The target is a chitin-binding type-3 domain-containing protein, and the sequence used here may be just one domain of it.

Target sequence: MSGDPMAALASAIYLARLQLETLADTDDKRLRASGLYPEWAPGDHRQGERYNARDQTWECFSDYDNAVYPDIRPGEAAWYTFNRPLHGTSPETARPFVPVQGAHDLYRAGEYMIWTDGGMYRCLRDTNFSPEDSPADWEITE

The binder is an antibody Fv, starting from: VH: QVQLVESGAEVKKPGSSVKVSCKASGGIDDRDSISWVRQAPGRGLEWMGRFSPNKGEANYAQNFPGRVTITADKSTSTVYMELRSLTSDDTAVYYCARWDFKFRLDVWGQGTMVTVSS VL: AIRMTQSPSTLSASVGDRVTITCRASQTVYLNLAWYQQKPGKAPKLLIYDASTLQSGVPSRFSGSGSGTEFTLTISSLQPDDFATYYCQQDYINSPATFGQGTRLEIK

Folding the sequences together gives this model.
Amino acid sequence: MSGDPMAALASAIYLARLQLETLADTDDKRLRASGLYPEWAPGDHRQGERYNARDQTWECFSDYDNAVYPDIRPGEAAWYTFNRPLHGTSPETARPFVPVQGAHDLYRAGEYMIWTDGGMYRCLRDTNFSPEDSPADWEITE
Amino acid sequence: QVQLVESGAEVKKPGSSVKVSCKASGGIDDRDSISWVRQAPGRGLEWMGRFSPNKGEANYAQNFPGRVTITADKSTSTVYMELRSLTSDDTAVYYCARWDFKFRLDVWGQGTMVTVSS
Amino acid sequence: AIRMTQSPSTLSASVGDRVTITCRASQTVYLNLAWYQQKPGKAPKLLIYDASTLQSGVPSRFSGSGSGTEFTLTISSLQPDDFATYYCQQDYINSPATFGQGTRLEIK
Repeated sequence: MSGDPMAALASAIYLARLQLETLADTDDKRLRASGLYPEWAPGDHRQGERYNARDQTWECFSDYDNAVYPDIRPGEAAWYTFNRPLHGTSPETARPFVPVQGAHDLYRAGEYMIWTDGGMYRCLRDTNFSPEDSPADWEITE
Repeated sequence: QVQLVESGAEVKKPGSSVKVSCKASGGIDDRDSISWVRQAPGRGLEWMGRFSPNKGEANYAQNFPGRVTITADKSTSTVYMELRSLTSDDTAVYYCARWDFKFRLDVWGQGTMVTVSS
Repeated sequence: AIRMTQSPSTLSASVGDRVTITCRASQTVYLNLAWYQQKPGKAPKLLIYDASTLQSGVPSRFSGSGSGTEFTLTISSLQPDDFATYYCQQDYINSPATFGQGTRLEIK
């Protein structure tokens, strides 16, 4: 067969990932297509790379290599030095709350997340606080 | 648009206490904290502590063990820093500064000179 | 407490020079690093927060970089108004904040 179906699928996935890099210019668009990002694995990671881990989609904002720094892994303190979570602006792109580490990963007004009570919340004003710490920043939806 | 206005200069004797006030003329958002930073003459900045209104908690630098208390009066939008058991090493300008939700000290008071001498 | 070490302690430079000041943390502070400028007799002024984000109203010749334990403040072309003392500060949540010891930038 001149067109191997598995090779055609691999080519389609490659082209879709390339399109994702050029067309998705917001976290919300990236989250809607997050199934196209690879699962994170230990290795050499470059700024701008995006991957899935622990029910989140992450962006690498600073280069790292796990062969040199094995403690840079999802859930470890060092992880946040290199990785930020993507934030969605719709109920369909809501992800579990990630504690804010700095001004670069604030929740912005209009962004959605899932709190530890299982409830979906919409951010009402830019904040570094959880619904527990600043209820006025959040509105429970649904 | 928030301005921080501190109380006036003070001269104190060793062993006494000083209490400096910091009034936020535009009010303090519950998400904002007031930090206290001091600077001895010719020396660097030294962080003393922070009070967080929404948690009702203070955090203190370890180099002032048991000597600093930071409190607030929300009705007057005023934060207080009390430093006890003064020595001449405590002679400094004492600044209050707002630590906001972006993790920055973006608004500073004018500074309060405290002189400790016998 | 997280110790912050600045280098150099004193820097002499001329108008138009590019200068770099380094700040090192004794343990990771992620991106929770701010830079302040202070002139004699005045309160400090915020320049940069979150390691690299320029405060509103600060000239674009100032820039910050770094993460984790090593951070840099750069002034791309010195102006007369830039001769001052510069401080880094870590402000990581749930940790006592600390300042670097300062870098005095002098006219050459």

The site is mostly loop, including target F61, the stretches V100 to L106 and R125 to F129, and D133, with helices contributing T81 and D137. Numbering is sequential along each chain. Binder residues carry the prefix VH or VL, and all others belong to the target. Structures and binding effects alike come from computation, not measurement. Each design is compared with the baseline, the best design so far.

## Design 1

VL Y30F, VL L31V and VL N32Y, all in CDR-L1, are predicted to bind much worse. In the baseline, VL Y30 hydrogen-bonds to the A77 backbone and lies against Y80 and T81, VL L31 touches F61 and H104, and VL N32 bonds to the Q101 backbone. Losing a hydroxyl, shortening the leucine or swapping an amide for a ring could each matter. The variant has no reliable pose, so its contacts are unknown.

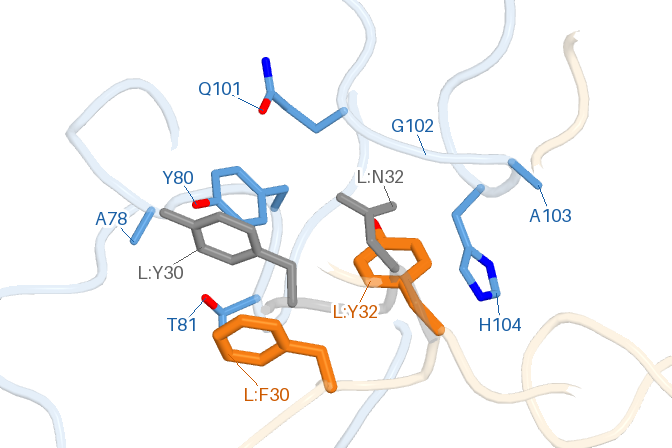
VL Y30F and VL N32Y near target Y80, T81 and Q101, with old side chains gray, new ones orange and target residues blue. Here and below, any dashes link polar atoms that lie close in one sampled model; some don't hold up in repeat predictions, and the text doesn't count them.

## Design 2

Together, VH R31K, VH N54Y and VH F101H are expected to hurt badly. VH R31 in CDR-H1 forms a salt bridge with D137, bonds to the D126 backbone and rests on F129 and the like-charged R125. VH N54 bonds to the D133 backbone, while VH F101 in CDR-H3 covers L106 and D126. Lysine keeps the charge but lacks arginine's flat, multi-donor tip, a possible cost, though no dependable model confirms it.

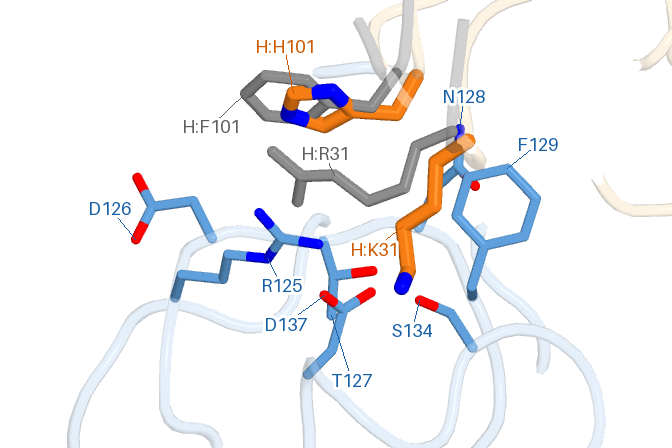
VH F101H and VH R31K, laid onto the baseline pose, beside target R125, D126, F129 and D137.

## Design 3

With VH F101V, VH F103W and VL Y30W, predicted binding is far worse. VH F103 normally sits against V100, G102 and N128. Tryptophan may crowd that spot or the one at VL 30, and valine may fall short of L106. These are inferences from the baseline, since the variant cannot be placed with confidence.

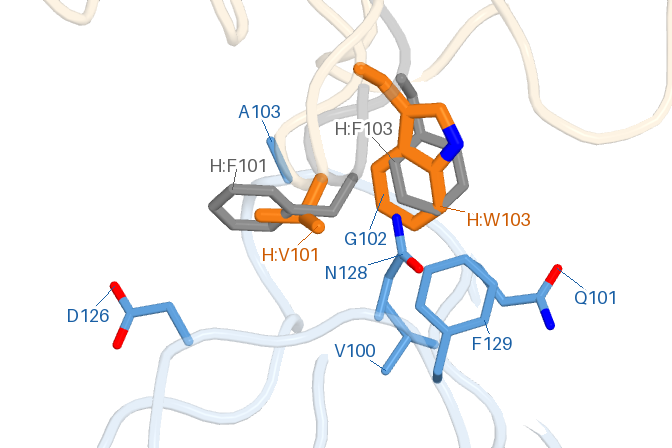
VH F103W and VH F101V with target V100, G102, D126 and N128.

## Design 4

VL N32L plus VL Y49M is predicted to bind much worse. Leucine has no polar group to continue the bond from VL N32 to the Q101 backbone, and methionine removes the framework ring that rests on A103. The new pose is uncertain, and either loss could be responsible.

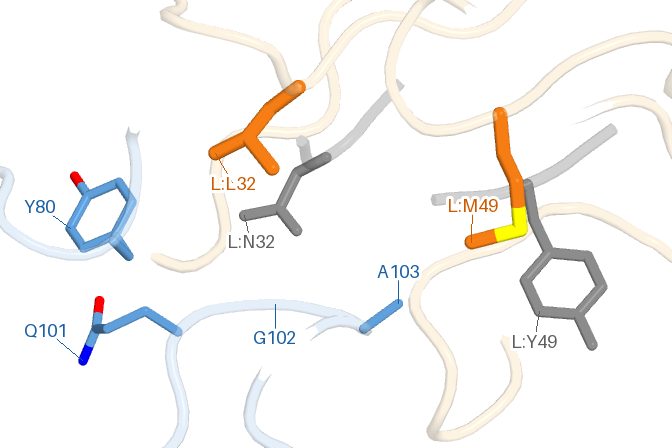
VL N32L and VL Y49M near target Q101, G102 and A103.

## Design 5

The pair VH K102V and VL T28Q is expected to hurt. VH K102 leans on L106, and VL T28 hydrogen-bonds to T81. Valine shortens one reach while glutamine lengthens the other, so both may miss their partners, but there is no trustworthy pose to check.

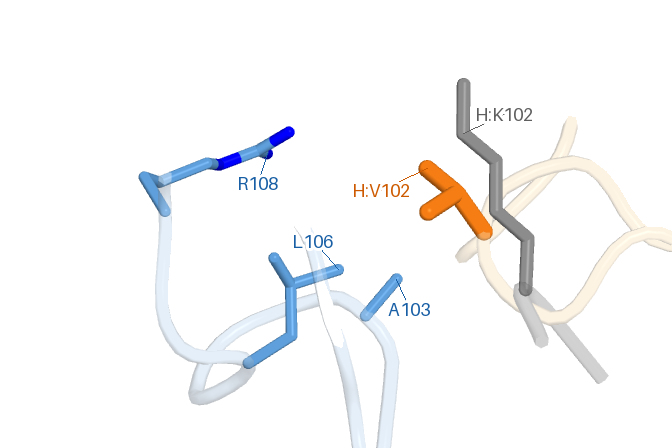
VH K102V with target A103, L106 and R108.

## Design 6

Combining VH R31M, VL Y30M and VL D50Y gives far worse predicted binding. Methionine cannot make the salt bridge from VH R31 to D137 or the bond from VL Y30 to A77. In CDR-L2, VL D50 hydrogen-bonds to H104 and the backbone of A103 and H104, at a spot that may be too tight for tyrosine. How the variant docks is unresolved.

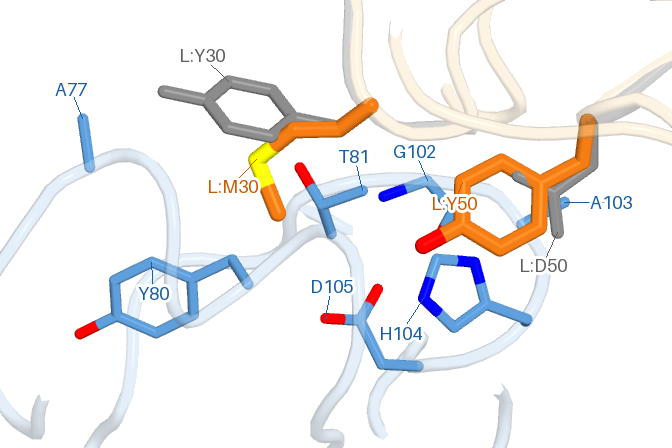
VL D50Y and VL Y30M, laid onto the baseline pose, near target Y80, T81, A103 and H104.

## Design 7

VH R31Q with VH F103Y is expected to hurt greatly. Glutamine can donate hydrogen bonds but offers D137 no charge. Tyrosine adds a hydroxyl to the ring beside V100 and G102, where it may lack room or a partner. Neither idea can be checked, as the modelled pose is unreliable.

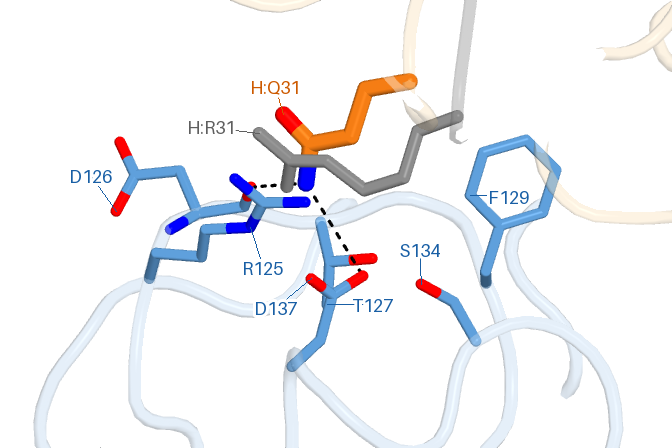
VH R31Q among target R125, D126, F129 and D137.

## Design 8

A design carrying VH N54D, VL L31A and VL N32R is predicted to bind far worse. Aspartate replaces the hydrogen-bond donor at D133 with a like charge. Alanine probably cannot span F61 and H104, and arginine is much longer than the asparagine meeting Q101. No convincing complex emerges to separate these effects.

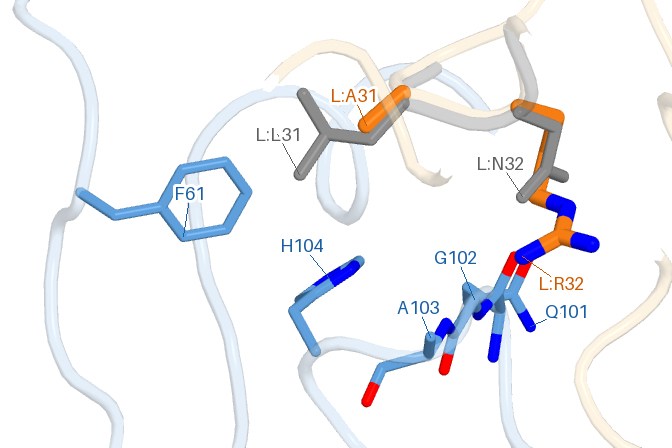
VL N32R and VL L31A, laid onto the baseline pose, with target F61, Q101 and H104.

## Design 9

Predicted binding is much worse after VH D29Y, VH F103L and VL D50I. VH D29 only grazes R125, though its negative charge may complement it. Leucine removes the flat ring over V100 and G102, and isoleucine brings a branched, nonpolar group to the backbone of A103 and H104. The variant's own contacts remain undetermined.

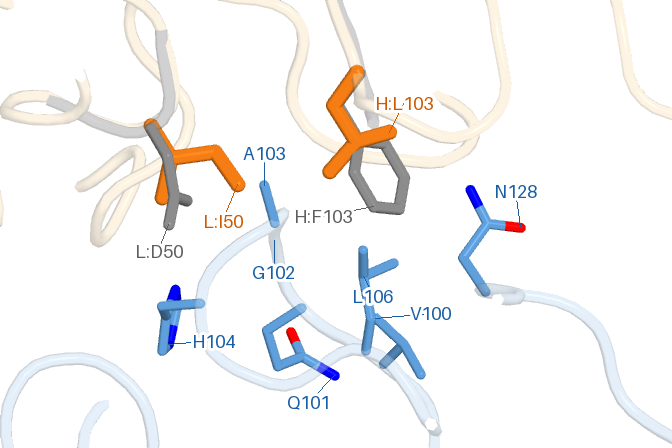
VH F103L and VL D50I, laid onto the baseline pose, near target V100, G102, A103 and H104.

## Design 10

VH F101L, VH F103Y and VL Y49V are expected to hurt severely. These replacements alter the rings that meet L106, V100 and A103, respectively. The backbone bond from VH F101 to N128 needs no particular side chain, but may depend on the ring to position the loop. Again, the pose is too uncertain to tell.

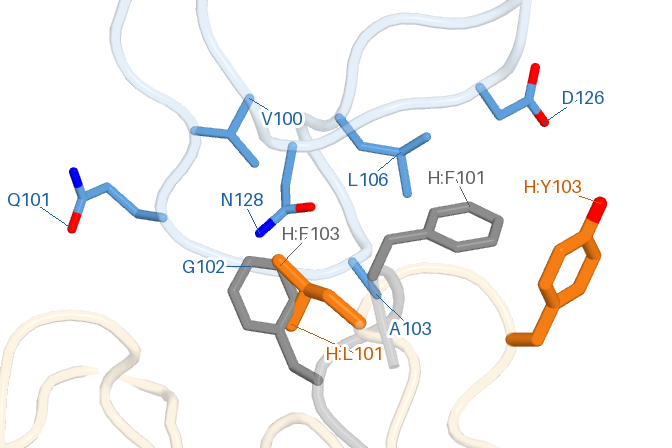
VH F101L and VH F103Y with target V100, G102, L106 and N128.

## Design 11

VL Y30A and VL I93N are predicted to bind far better, and both enter the baseline. VL A30 keeps contact with T81 but gives up Y80 and the bond to A77. VL 93, in CDR-L3, has no consistent contact before or after. Elsewhere, VH F103 now touches Q101 and VL T28 packs against T81. Removing bulk may let the Fv settle closer, which would fit the poor showing of designs with phenylalanine, tryptophan or methionine at VL 30. Neither replacement is tested alone, however.

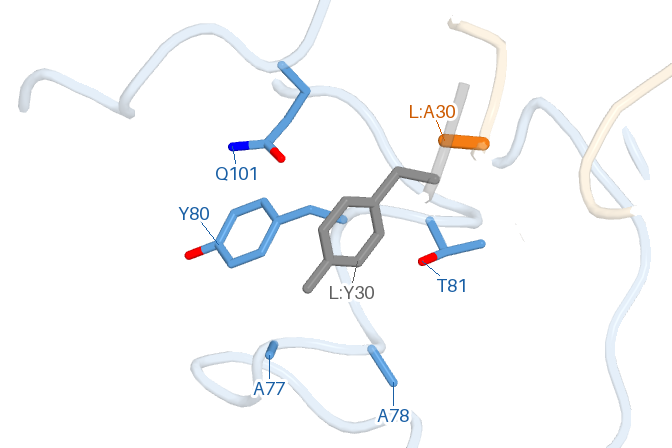
VL Y30A beside target A77, Y80 and T81.

## Design 12

On the new baseline, VH F101Y, VL A30Y and VL L31I give much worse predicted binding. VH F101, which meets L106, D126 and T127, gains a hydroxyl. Bulk returns beside T81, and the side chain against F61 and H104 changes its branching. Crowding is plausible, but without a credible pose it remains a guess.

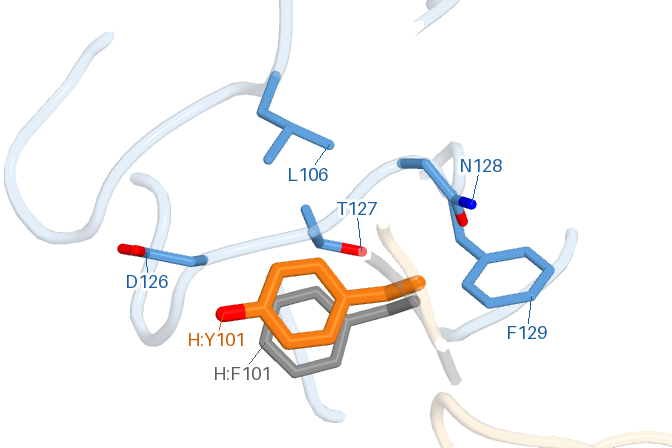
VH F101Y with target L106, D126, T127 and N128.

## Design 13

VL D50S together with VL Y92L is expected to help, and both are carried forward. Serine gives up the aspartate's bonds to H104 and only brushes A103 and H104. VL L92 loses the tyrosine's faint touch on T81, while VL A30 gains contact with F61. The lost contacts do not explain the improvement. A small neutral residue at VL 50 may be cheaper to bury than a charge, and easier to fit than tyrosine or isoleucine.

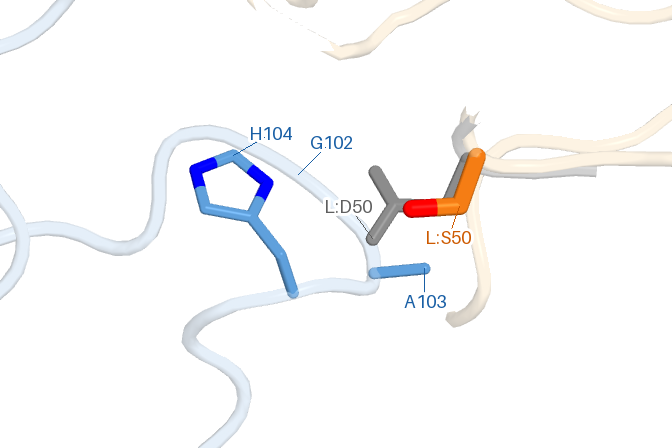
VL D50S near target G102, A103 and H104.

## Design 14

With VH A58T, VH W99Y and VL N93R, the Fv is predicted to bind better, and all three are kept. VL N93 only skims V100 and Q101, whereas the longer arginine hydrogen-bonds to the V100 backbone. VH R31 also packs against D137. Neither VH replacement site contacts the target consistently before or after. The new bond is a plausible contributor, but indirect effects of the VH replacements cannot be excluded.

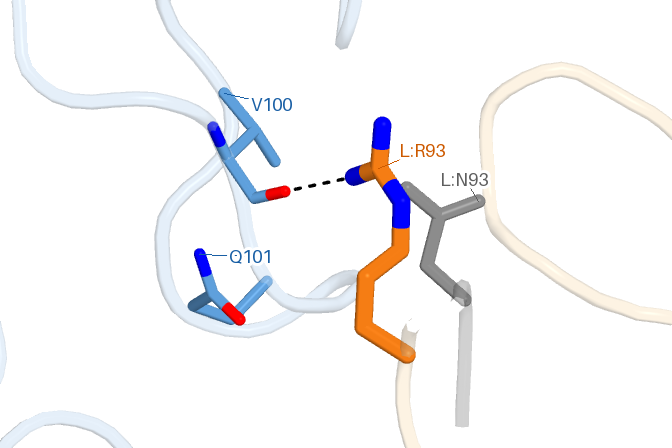
VL N93R with target V100 and Q101.

## The final design

Design 14 is the best overall, with a confidently modelled interface and far better predicted binding than the start. It carries VH A58T, VH W99Y, VL Y30A, VL D50S, VL Y92L and VL I93R.

Final sequence: VH: QVQLVESGAEVKKPGSSVKVSCKASGGIDDRDSISWVRQAPGRGLEWMGRFSPNKGETNYAQNFPGRVTITADKSTSTVYMELRSLTSDDTAVYYCARYDFKFRLDVWGQGTMVTVSS VL: AIRMTQSPSTLSASVGDRVTITCRASQTVALNLAWYQQKPGKAPKLLIYSASTLQSGVPSRFSGSGSGTEFTLTISSLQPDDFATYYCQQDLRNSPATFGQGTRLEIK

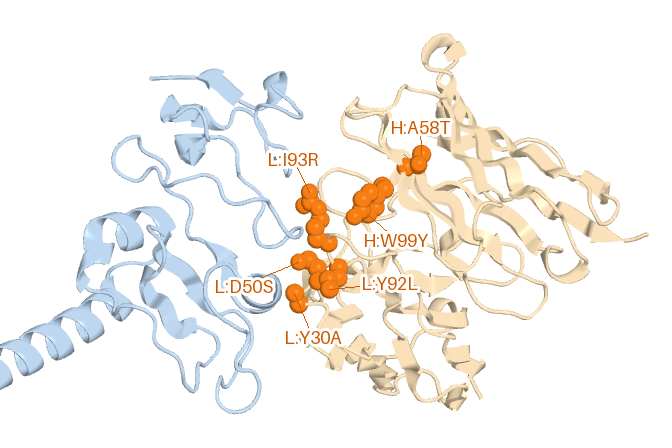
The whole final complex, with the target pale blue, the binder pale orange and side chains that differ from the start as orange spheres.

## What this target wants

The predictions favor keeping the VH contacts. Arginine at VH 31 pairs with D137 and lies over F129, and phenylalanines at VH 101 and VH 103 cover L106 and the V100 to G102 loop. In the final model, VH D29 pairs with R125, and VH N54 and VH K55 meet D133.

On the other chain, they favor VL L31 against F61 and H104, VL Y49 on A103, and VL T28 on T81 and F82. Polar side chains meet the target's backbone, VL N32 at Q101 and VL R93 at V100, while VL S67 bonds to S62. Small residues appear to suit VL 30 and VL 50, even at the cost of hydrogen bonds.

The changes to avoid, by prediction, are bulk at those two positions and replacement of VH R31, VL L31, VL N32 or either CDR-H3 phenylalanine, even by similar residues. Every replacement was made in combination, so these preferences are inferred for each position rather than isolated.